Researcher: The target is an HTH marR-type domain-containing protein from Paenibacillus, or possibly one domain of it.

Target sequence: MDHQISLDMLMDTYNQLEQKLTNYRIKAFVDHLRKYDLTLNQFAILTKVQREGPCLSVHLAQYLEIKAASITYLVDSLEQRGYVTRLDNPEDRRSHRITLTDKGNDVLYIPEMDQSVKEQFEHLDEEDKEMVYLSIRLLNRKLK

Starting binder: SRDRLERAIAEALRKMASMGFTSEQIAAAEILLYFFIDNFGPDANAGRAVKYAADAIIEIIREEEEQEERR

Folding the sequences together gives this model.
Amino acid sequence: MDHQISLDMLMDTYNQLEQKLTNYRIKAFVDHLRKYDLTLNQFAILTKVQREGPCLSVHLAQYLEIKAASITYLVDSLEQRGYVTRLDNPEDRRSHRITLTDKGNDVLYIPEMDQSVKEQFEHLDEEDKEMVYLSIRLLNRKLK
Amino acid sequence: SRDRLERAIAEALRKMASMGFTSEQIAAAEILLYFFIDNFGPDANAGRAVKYAADAIIEIIREEEEQEERR
Repeated sequence: MDHQISLDMLMDTYNQLEQKLTNYRIKAFVDHLRKYDLTLNQFAILTKVQREGPCLSVHLAQYLEIKAASITYLVDSLEQRGYVTRLDNPEDRRSHRITLTDKGNDVLYIPEMDQSVKEQFEHLDEEDKEMVYLSIRLLNRKLK
Repeated sequence: SRDRLERAIAEALRKMASMGFTSEQIAAAEILLYFFIDNFGPDANAGRAVKYAADAIIEIIREEEEQEERR
């Protein structure tokens, strides 16, 4: 029977909502790794190559702090699966530049991280959607 | 700011080191935490998002260790 809303109650409610929305995005990421059967190291390699552009395998080994034989094995697996390709290195033929294929870029695009949040709102009935919309609209108007 | 997010990442990685994760596991986690930052964008609770992402990464690492041990 408490009709009074304190600042602490408001912030607690907001923080719980934000945690839920973040967790939906994280769950979508985890589900994505499972769907494509990607390990953390494999996904990390793809992410690093996308961010830095074509990378020497020795630099990838340094980033992951793993041995040269281990990076060769991981890159071979990713190349066999079509996520990366090796380019000739004109400065050292024994050292290849690793770059993403279209498939490699595509697997790093995870629209489900945003869509999983939207799906939670799709189940609201029309009355609840209106209340949520008006509440968010009020916040947007009051916050700079 | 970006500085606040980077401090949150550093704190998460230090906690992973204190939990006994290897340097290889921590290096992969760092790369993936930056991936999460790029997808979440900077906001007022970005440090919370980094913490939740780190917990998820730790869970994946433990699952991968369990699968490897069964072989």

Modeller: Every structure and binding outcome here is a computed prediction, not a measurement.

Researcher: Binder M19, in helix 1, has no steady target contact. Say whether M19→E raises predicted binding.

Modeller: It doesn't; predicted binding is flat. E19 also stays off the target, and although binder Y52 gains a hydrogen bond to target Q19, the start remains the running best.

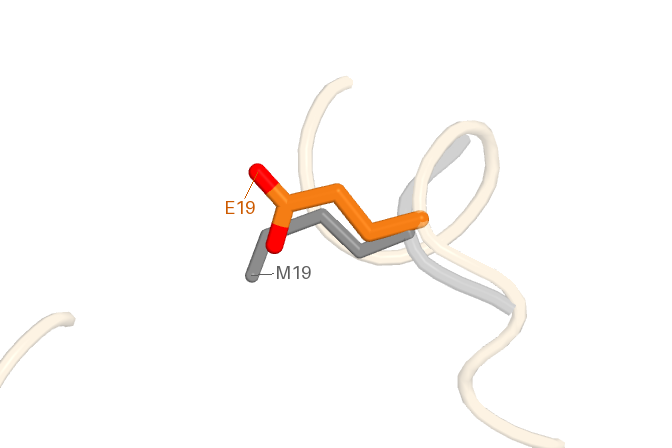
M19→E, with no target residue close enough to draw; close-ups show old side chains in gray, new ones in orange and target residues in blue. Dashes in these pictures mark polar contacts in a single prediction; the text goes by what most predictions agree on, which may be fewer bonds.

Researcher: In binder helix 3, A53 grazes target I26, E63 forms a salt bridge with target R34, and E64 meets target T39 and hydrogen-bonds to the L40 backbone. True or false: A53→L, E63→Y and E64→R together would favor binding.

Modeller: False; predicted binding falls sharply, and no reliable pose emerges. Removing two acids and adding a positive charge near target R34 may be responsible, but no mutation is isolated.

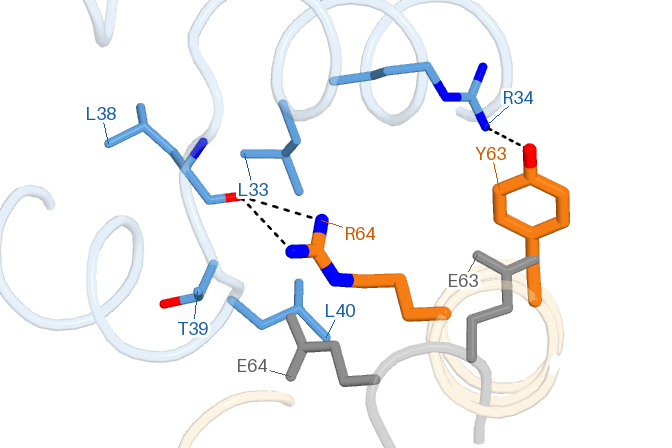
E64→R and E63→Y, with target R34, T39 and L40.

Researcher: Binder S23 hydrogen-bonds to target E65, L32 rests on target L40, F43 and A44, and Y52 on target Q19 and T22. Is the S23→P, L32→A, Y52→Q variant a stronger binder?

Modeller: Yes, it is predicted to be stronger and becomes the running best. P23 lies against target E65, while A32 only brushes target L40. Q52 keeps the tyrosine's partners and adds hydrogen bonds to target N23 and the Q19 backbone. An amide plausibly suits that polar patch, though the three mutations share the credit.

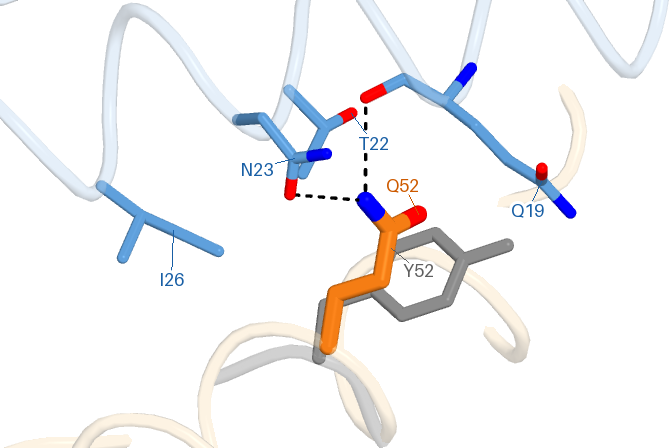
Y52→Q, with target Q19, T22 and N23.

Researcher: Binder A28, in helix 2, now touches target L40. Describe the predicted effect of A28→Q.

Modeller: Decline. Q28 leans on target N41 instead, and the binder loses contacts from P23 to target E65 and from I31 to target T47. In this setting, the longer side chain may nudge the helix out of place.

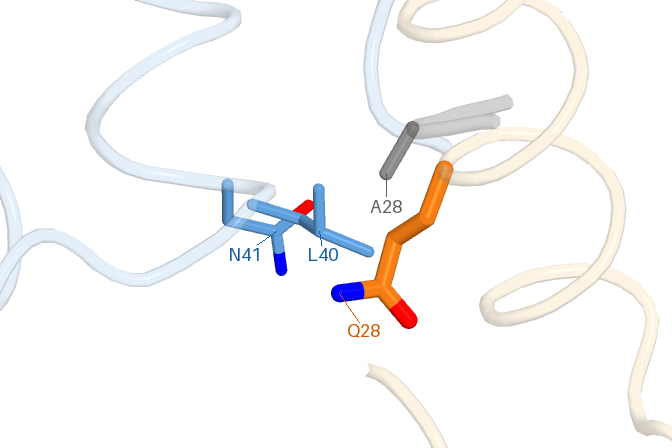
A28→Q, with target L40 and N41.

Researcher: Binder E24 hydrogen-bonds to target N41 and touches I66. Say whether E24→L, with A28→K beside target L40 and E63→Q at the salt bridge, raises binding.

Modeller: It doesn't; it greatly lowers predicted binding and leaves the pose uncertain. Leucine cannot make the side-chain hydrogen bond and glutamine cannot make the salt bridge, so either loss could contribute.

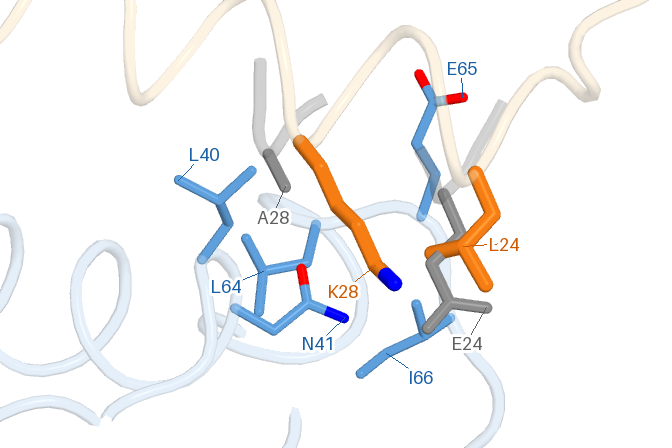
E24→L and A28→K, with target L40, N41 and I66.

Researcher: Binder I37, in helix 2, makes no lasting target contact. True or false: I37→M would favor binding.

Modeller: True, in the prediction, and it joins the running best. M37 makes no lasting contact either, so the contacts don't explain the gain.

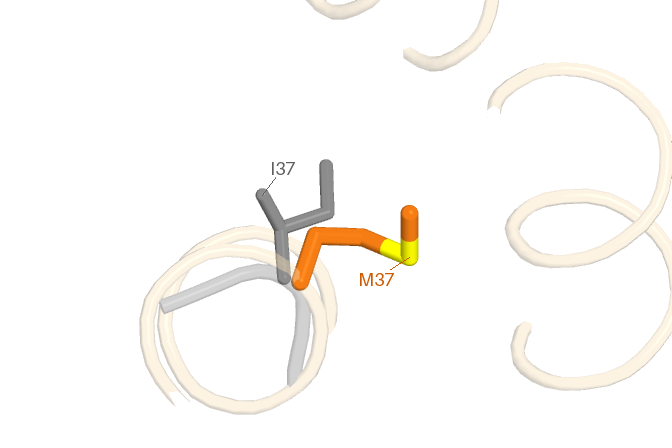
I37→M, with no target residue close enough to draw.

Researcher: Binder F40 sits against target M113 and D114, and I61 against target L40. Is a variant with F40→W, I61→R and E24→K, at target N41, a stronger binder?

Modeller: No, it is predicted to be far weaker, with no dependable pose. Possible causes include a bulkier ring, a charge beside a target leucine, and the charge reversal at binder position 24.

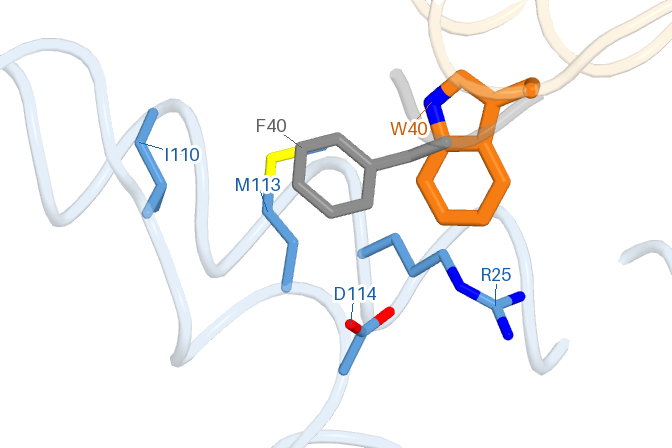
F40→W laid onto the earlier design's pose, with target R25, M113 and D114.

Researcher: Binder P23 touches target E65, E24 holds target N41 and I66, and I60 contacts target V30. What is predicted for P23→V, E24→N and I60→D?

Modeller: Decline, and a large one, without a trustworthy pose. Aspartate is probably costly against a greasy valine, and asparagine may be too short to replace the glutamate.

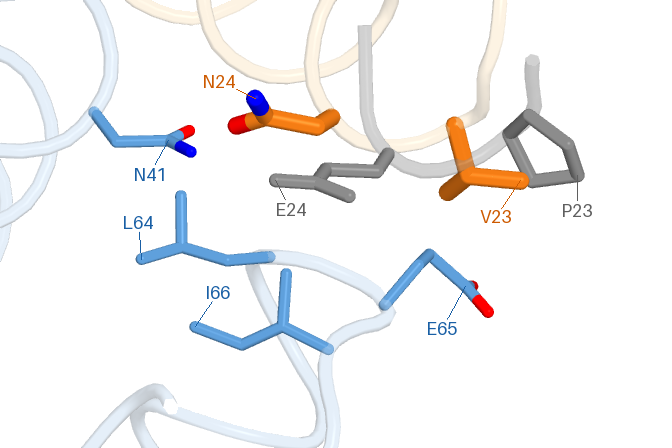
E24→N and P23→V laid onto the earlier design's pose, with target N41, E65 and I66.

Researcher: Binder E24 bonds to target N41, A28 meets target L40, and A53 skims target I26. Say whether E24→M, A28→L and A53→I raise binding.

Modeller: They don't; they lower predicted binding. M24 keeps target I66 but loses the hydrogen bond, L28 shifts to target N41 and A44, and I53 reaches target T22 and I26. The added hydrophobic contact apparently fails to compensate.

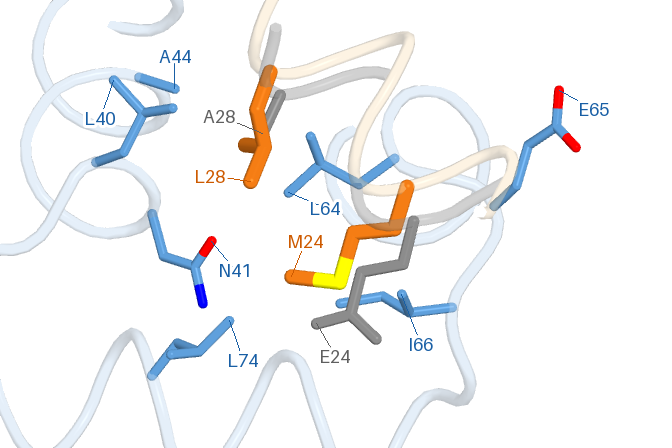
E24→M and A28→L, with target L40, N41, A44 and I66.

Researcher: Binder F35 nestles among target F29, F43, T47 and I110. True or false: F35→H would favor binding when combined with E24→A and E63→P, at the links to target N41 and R34.

Modeller: False; it would strongly disfavor predicted binding. H35 hydrogen-bonds to the target L108 backbone but loses F29 and I110. A24 retains only glancing contacts, and P63 has no steady one. Histidine likely suits this oily pocket poorly, and proline may also disturb helix 3.

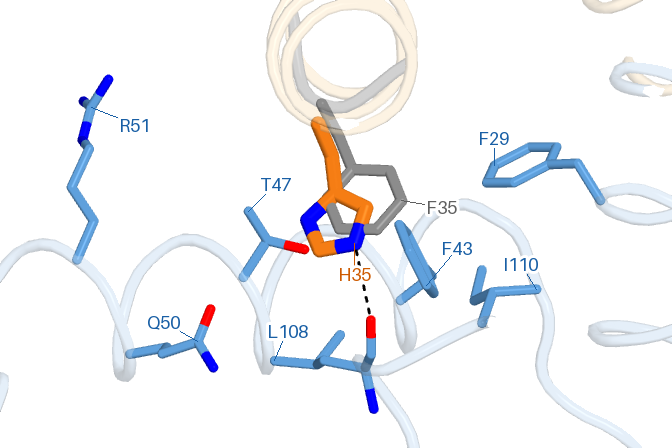
F35→H, with target F29, F43, T47, L108 and I110.

Researcher: Binder P23 touches target E65, R48 lies along target N15 and Q19, and I61 meets target L40. Is the P23→A, R48→H, I61→T variant stronger?

Modeller: No, weaker in the prediction. A23 keeps its contact, but H48 only skims target N15 and E18, and T61 hardly reaches target L40. The shorter side chains at 48 and 61 may leave both ends of helix 3 loosely held.

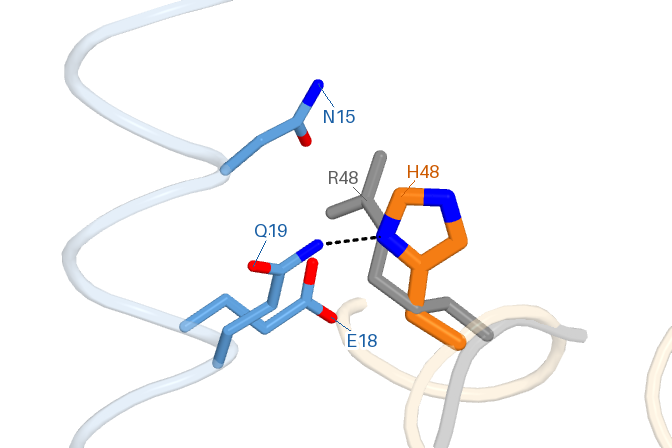
R48→H, with target N15, E18 and Q19.

Researcher: Binder R2 has no steady contact, I31 presses on target A44 and T47, and F40 on target M113 and D114. Give a verdict on the predicted effect of R2→K, I31→A and F40→V.

Modeller: Improvement, and all three enter the running best. K2 stays clear, A31 touches target A44 and Y63, and V40 grazes target R25. Binder N39 gains target M113 and I60 gains target L40, although binder D38 loses a salt bridge with target R51. Less bulk may let helix 2 settle better, but the contributions are inseparable.

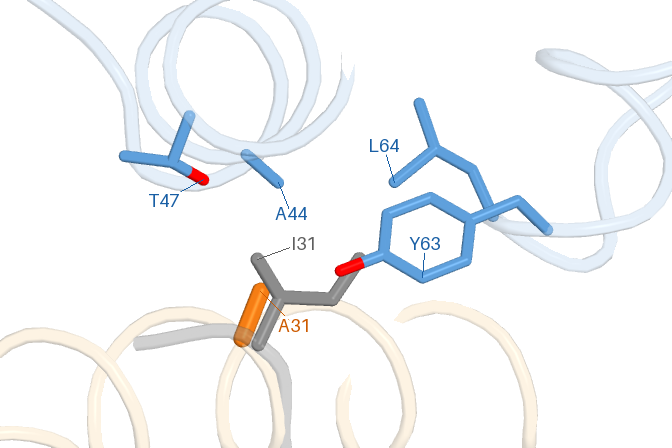
I31→A, with target A44, T47 and Y63.

Researcher: Binder F35 fills its pocket, F36 spans target T22, R25, I26, F29 and M113, and I61 touches target L40. Say whether F35→N, F36→V and I61→Y raise binding.

Modeller: They don't; predicted binding drops steeply. N35 keeps only target F43, and V36 only target F29. Y61 still meets target L40, but binder E64 loses its hold on target T39 and the L40 backbone. Removing both rings probably hollows out the hydrophobic center of the interface.

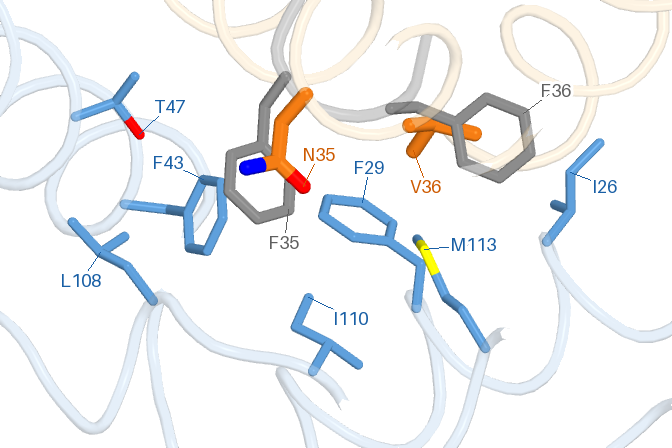
F35→N and F36→V, with target I26, F29, F43, I110 and M113.

Researcher: Binder K51, in helix 3, has no regular target partner. True or false: K51→R would favor binding.

Modeller: False; predicted binding is about the same. The arginine keeps the charge and finds no partner either, so the running best stands.

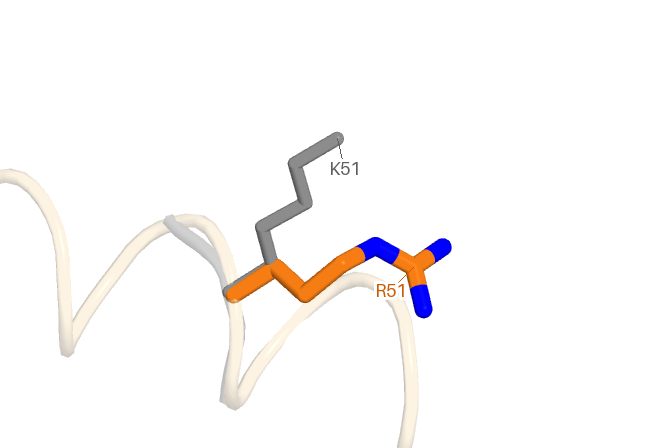
K51→R, with no target residue close enough to draw.

Researcher: Binder F36 covers the patch around target F29, A49 brushes target T22, and Q52 hydrogen-bonds to target Q19 and N23. Is the F36→Y, A49→V, Q52→S variant stronger?

Modeller: No, it is predicted to be equivalent and isn't kept. Y36 holds the same patch except target T22, which V49 only brushes. S52 bonds to target Q19, and binder N45 gains a bond to target E18. Retaining a ring and a hydrogen bond may be enough here.

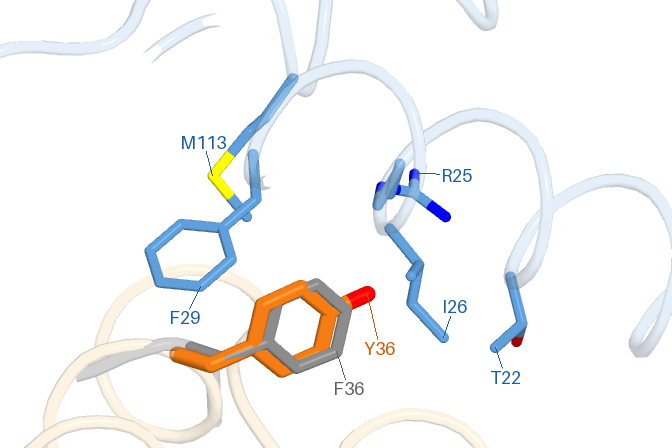
F36→Y, with target T22, R25, I26, F29 and M113.

Researcher: Binder E24 bonds to target N41, A32 lightly touches target F29 and L40, and Q52 bonds to target Q19 and N23. What is predicted for E24→Y, A32→I and Q52→T?

Modeller: Decline, by a wide margin. Y24 spreads over target N41, L64, I66 and L74, and I32 over target F29, L40, F43 and A44, while T52 keeps only target T22. The hydrogen bonds from 24 and 52 vanish, and the extra bulk may crowd helix 2.

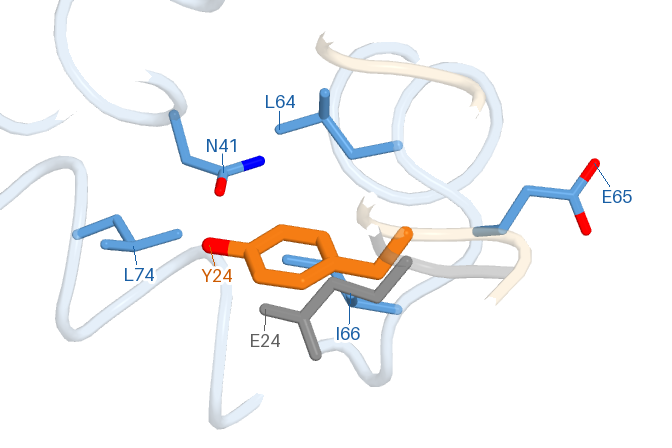
E24→Y, with target N41, L64, I66 and L74.

Researcher: Binder Q67, late in helix 3, makes no steady contact. Say whether Q67→A raises binding.

Modeller: It doesn't; predicted binding is level. A67 also stays off the target, which probably explains the indifference.

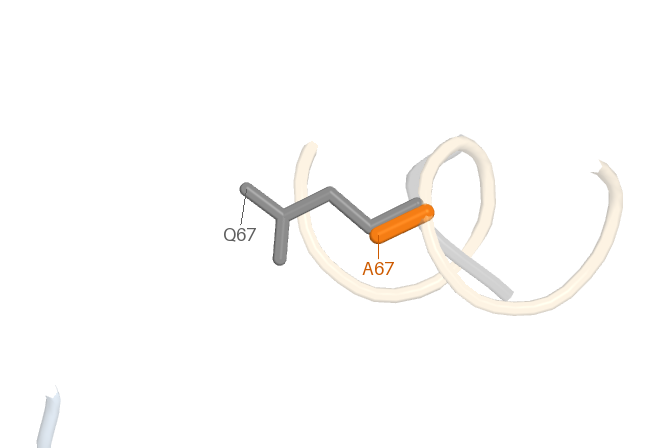
Q67→A, with no target residue close enough to draw.

Researcher: Binder L5, in helix 1, and D43, in a loop, lack steady contacts, while A28 touches target L40. True or false: L5→T, A28→Q and D43→S would favor binding.

Modeller: True, as predicted, and all three are kept. T5 stays away, but S43 hydrogen-bonds to target E18, which aspartate might have repelled. Q28 now keeps target L40 and hydrogen-bonds to target N41. Alone, A28→Q was unfavorable earlier, so either its setting matters, perhaps through the smaller binder A31, or its companions supply the gain.

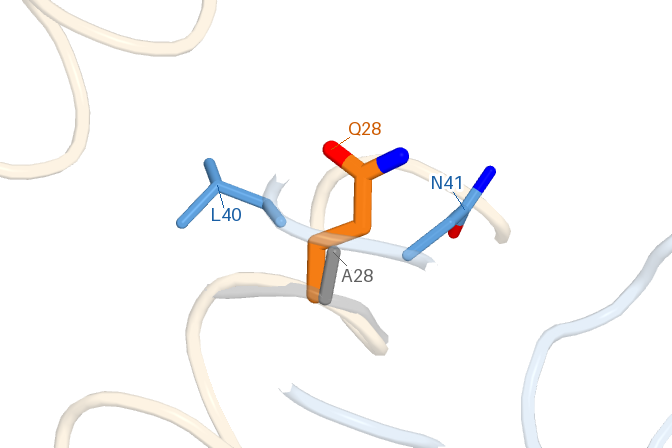
A28→Q, with target L40 and N41.

Researcher: Which design is best overall?

Modeller: That last one, predicted to bind far better than the start, with a confidently modelled interface. It carries R2→K, L5→T, S23→P, A28→Q, I31→A, L32→A, I37→M, F40→V, D43→S and Y52→Q.

Final binder: SKDRTERAIAEALRKMASMGFTPEQIAQAEAALYFFMDNVGPSANAGRAVKQAADAIIEIIREEEEQEERR

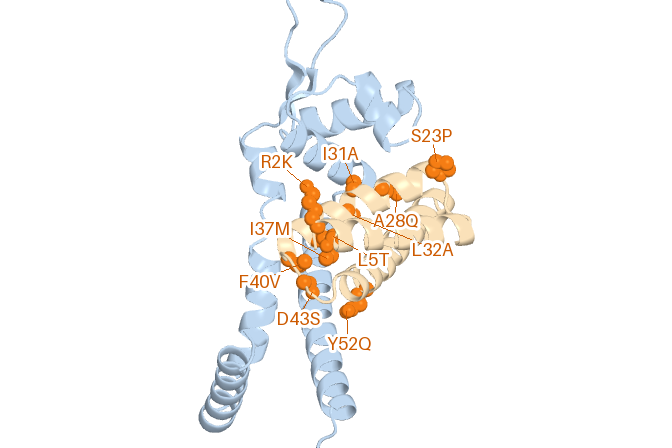
The final complex, with the target in pale blue, the binder in pale orange and side chains that differ from the start as orange spheres.

Researcher: What does this target want from a binder?

Modeller: The predictions favor an aromatic center on binder helix 2: F35 among target F29, F43 and I110, and F36, or perhaps tyrosine, over target I26, F29 and M113. Around it they favor small residues at binder 31, 32 and 40. On helix 3, hydrophobic I60 and I61 cover target V30 and L40.

Polar partners surround that center. Binder E24 and, in the final setting, Q28 bond to target N41. Binder S43 and N45 engage target E18, R48 engages target N15, and Q52 engages target Q19 and N23. Binder E63 pairs with target R34, and E64 with the target L40 backbone.

The predictions argue against losing the central rings, putting charges at binder 60 or 61, or trading polar links for bulk. Every design that replaces binder E24, I61 or E63 is predicted to be weaker, though each also carries other mutations, so these lessons remain inferences.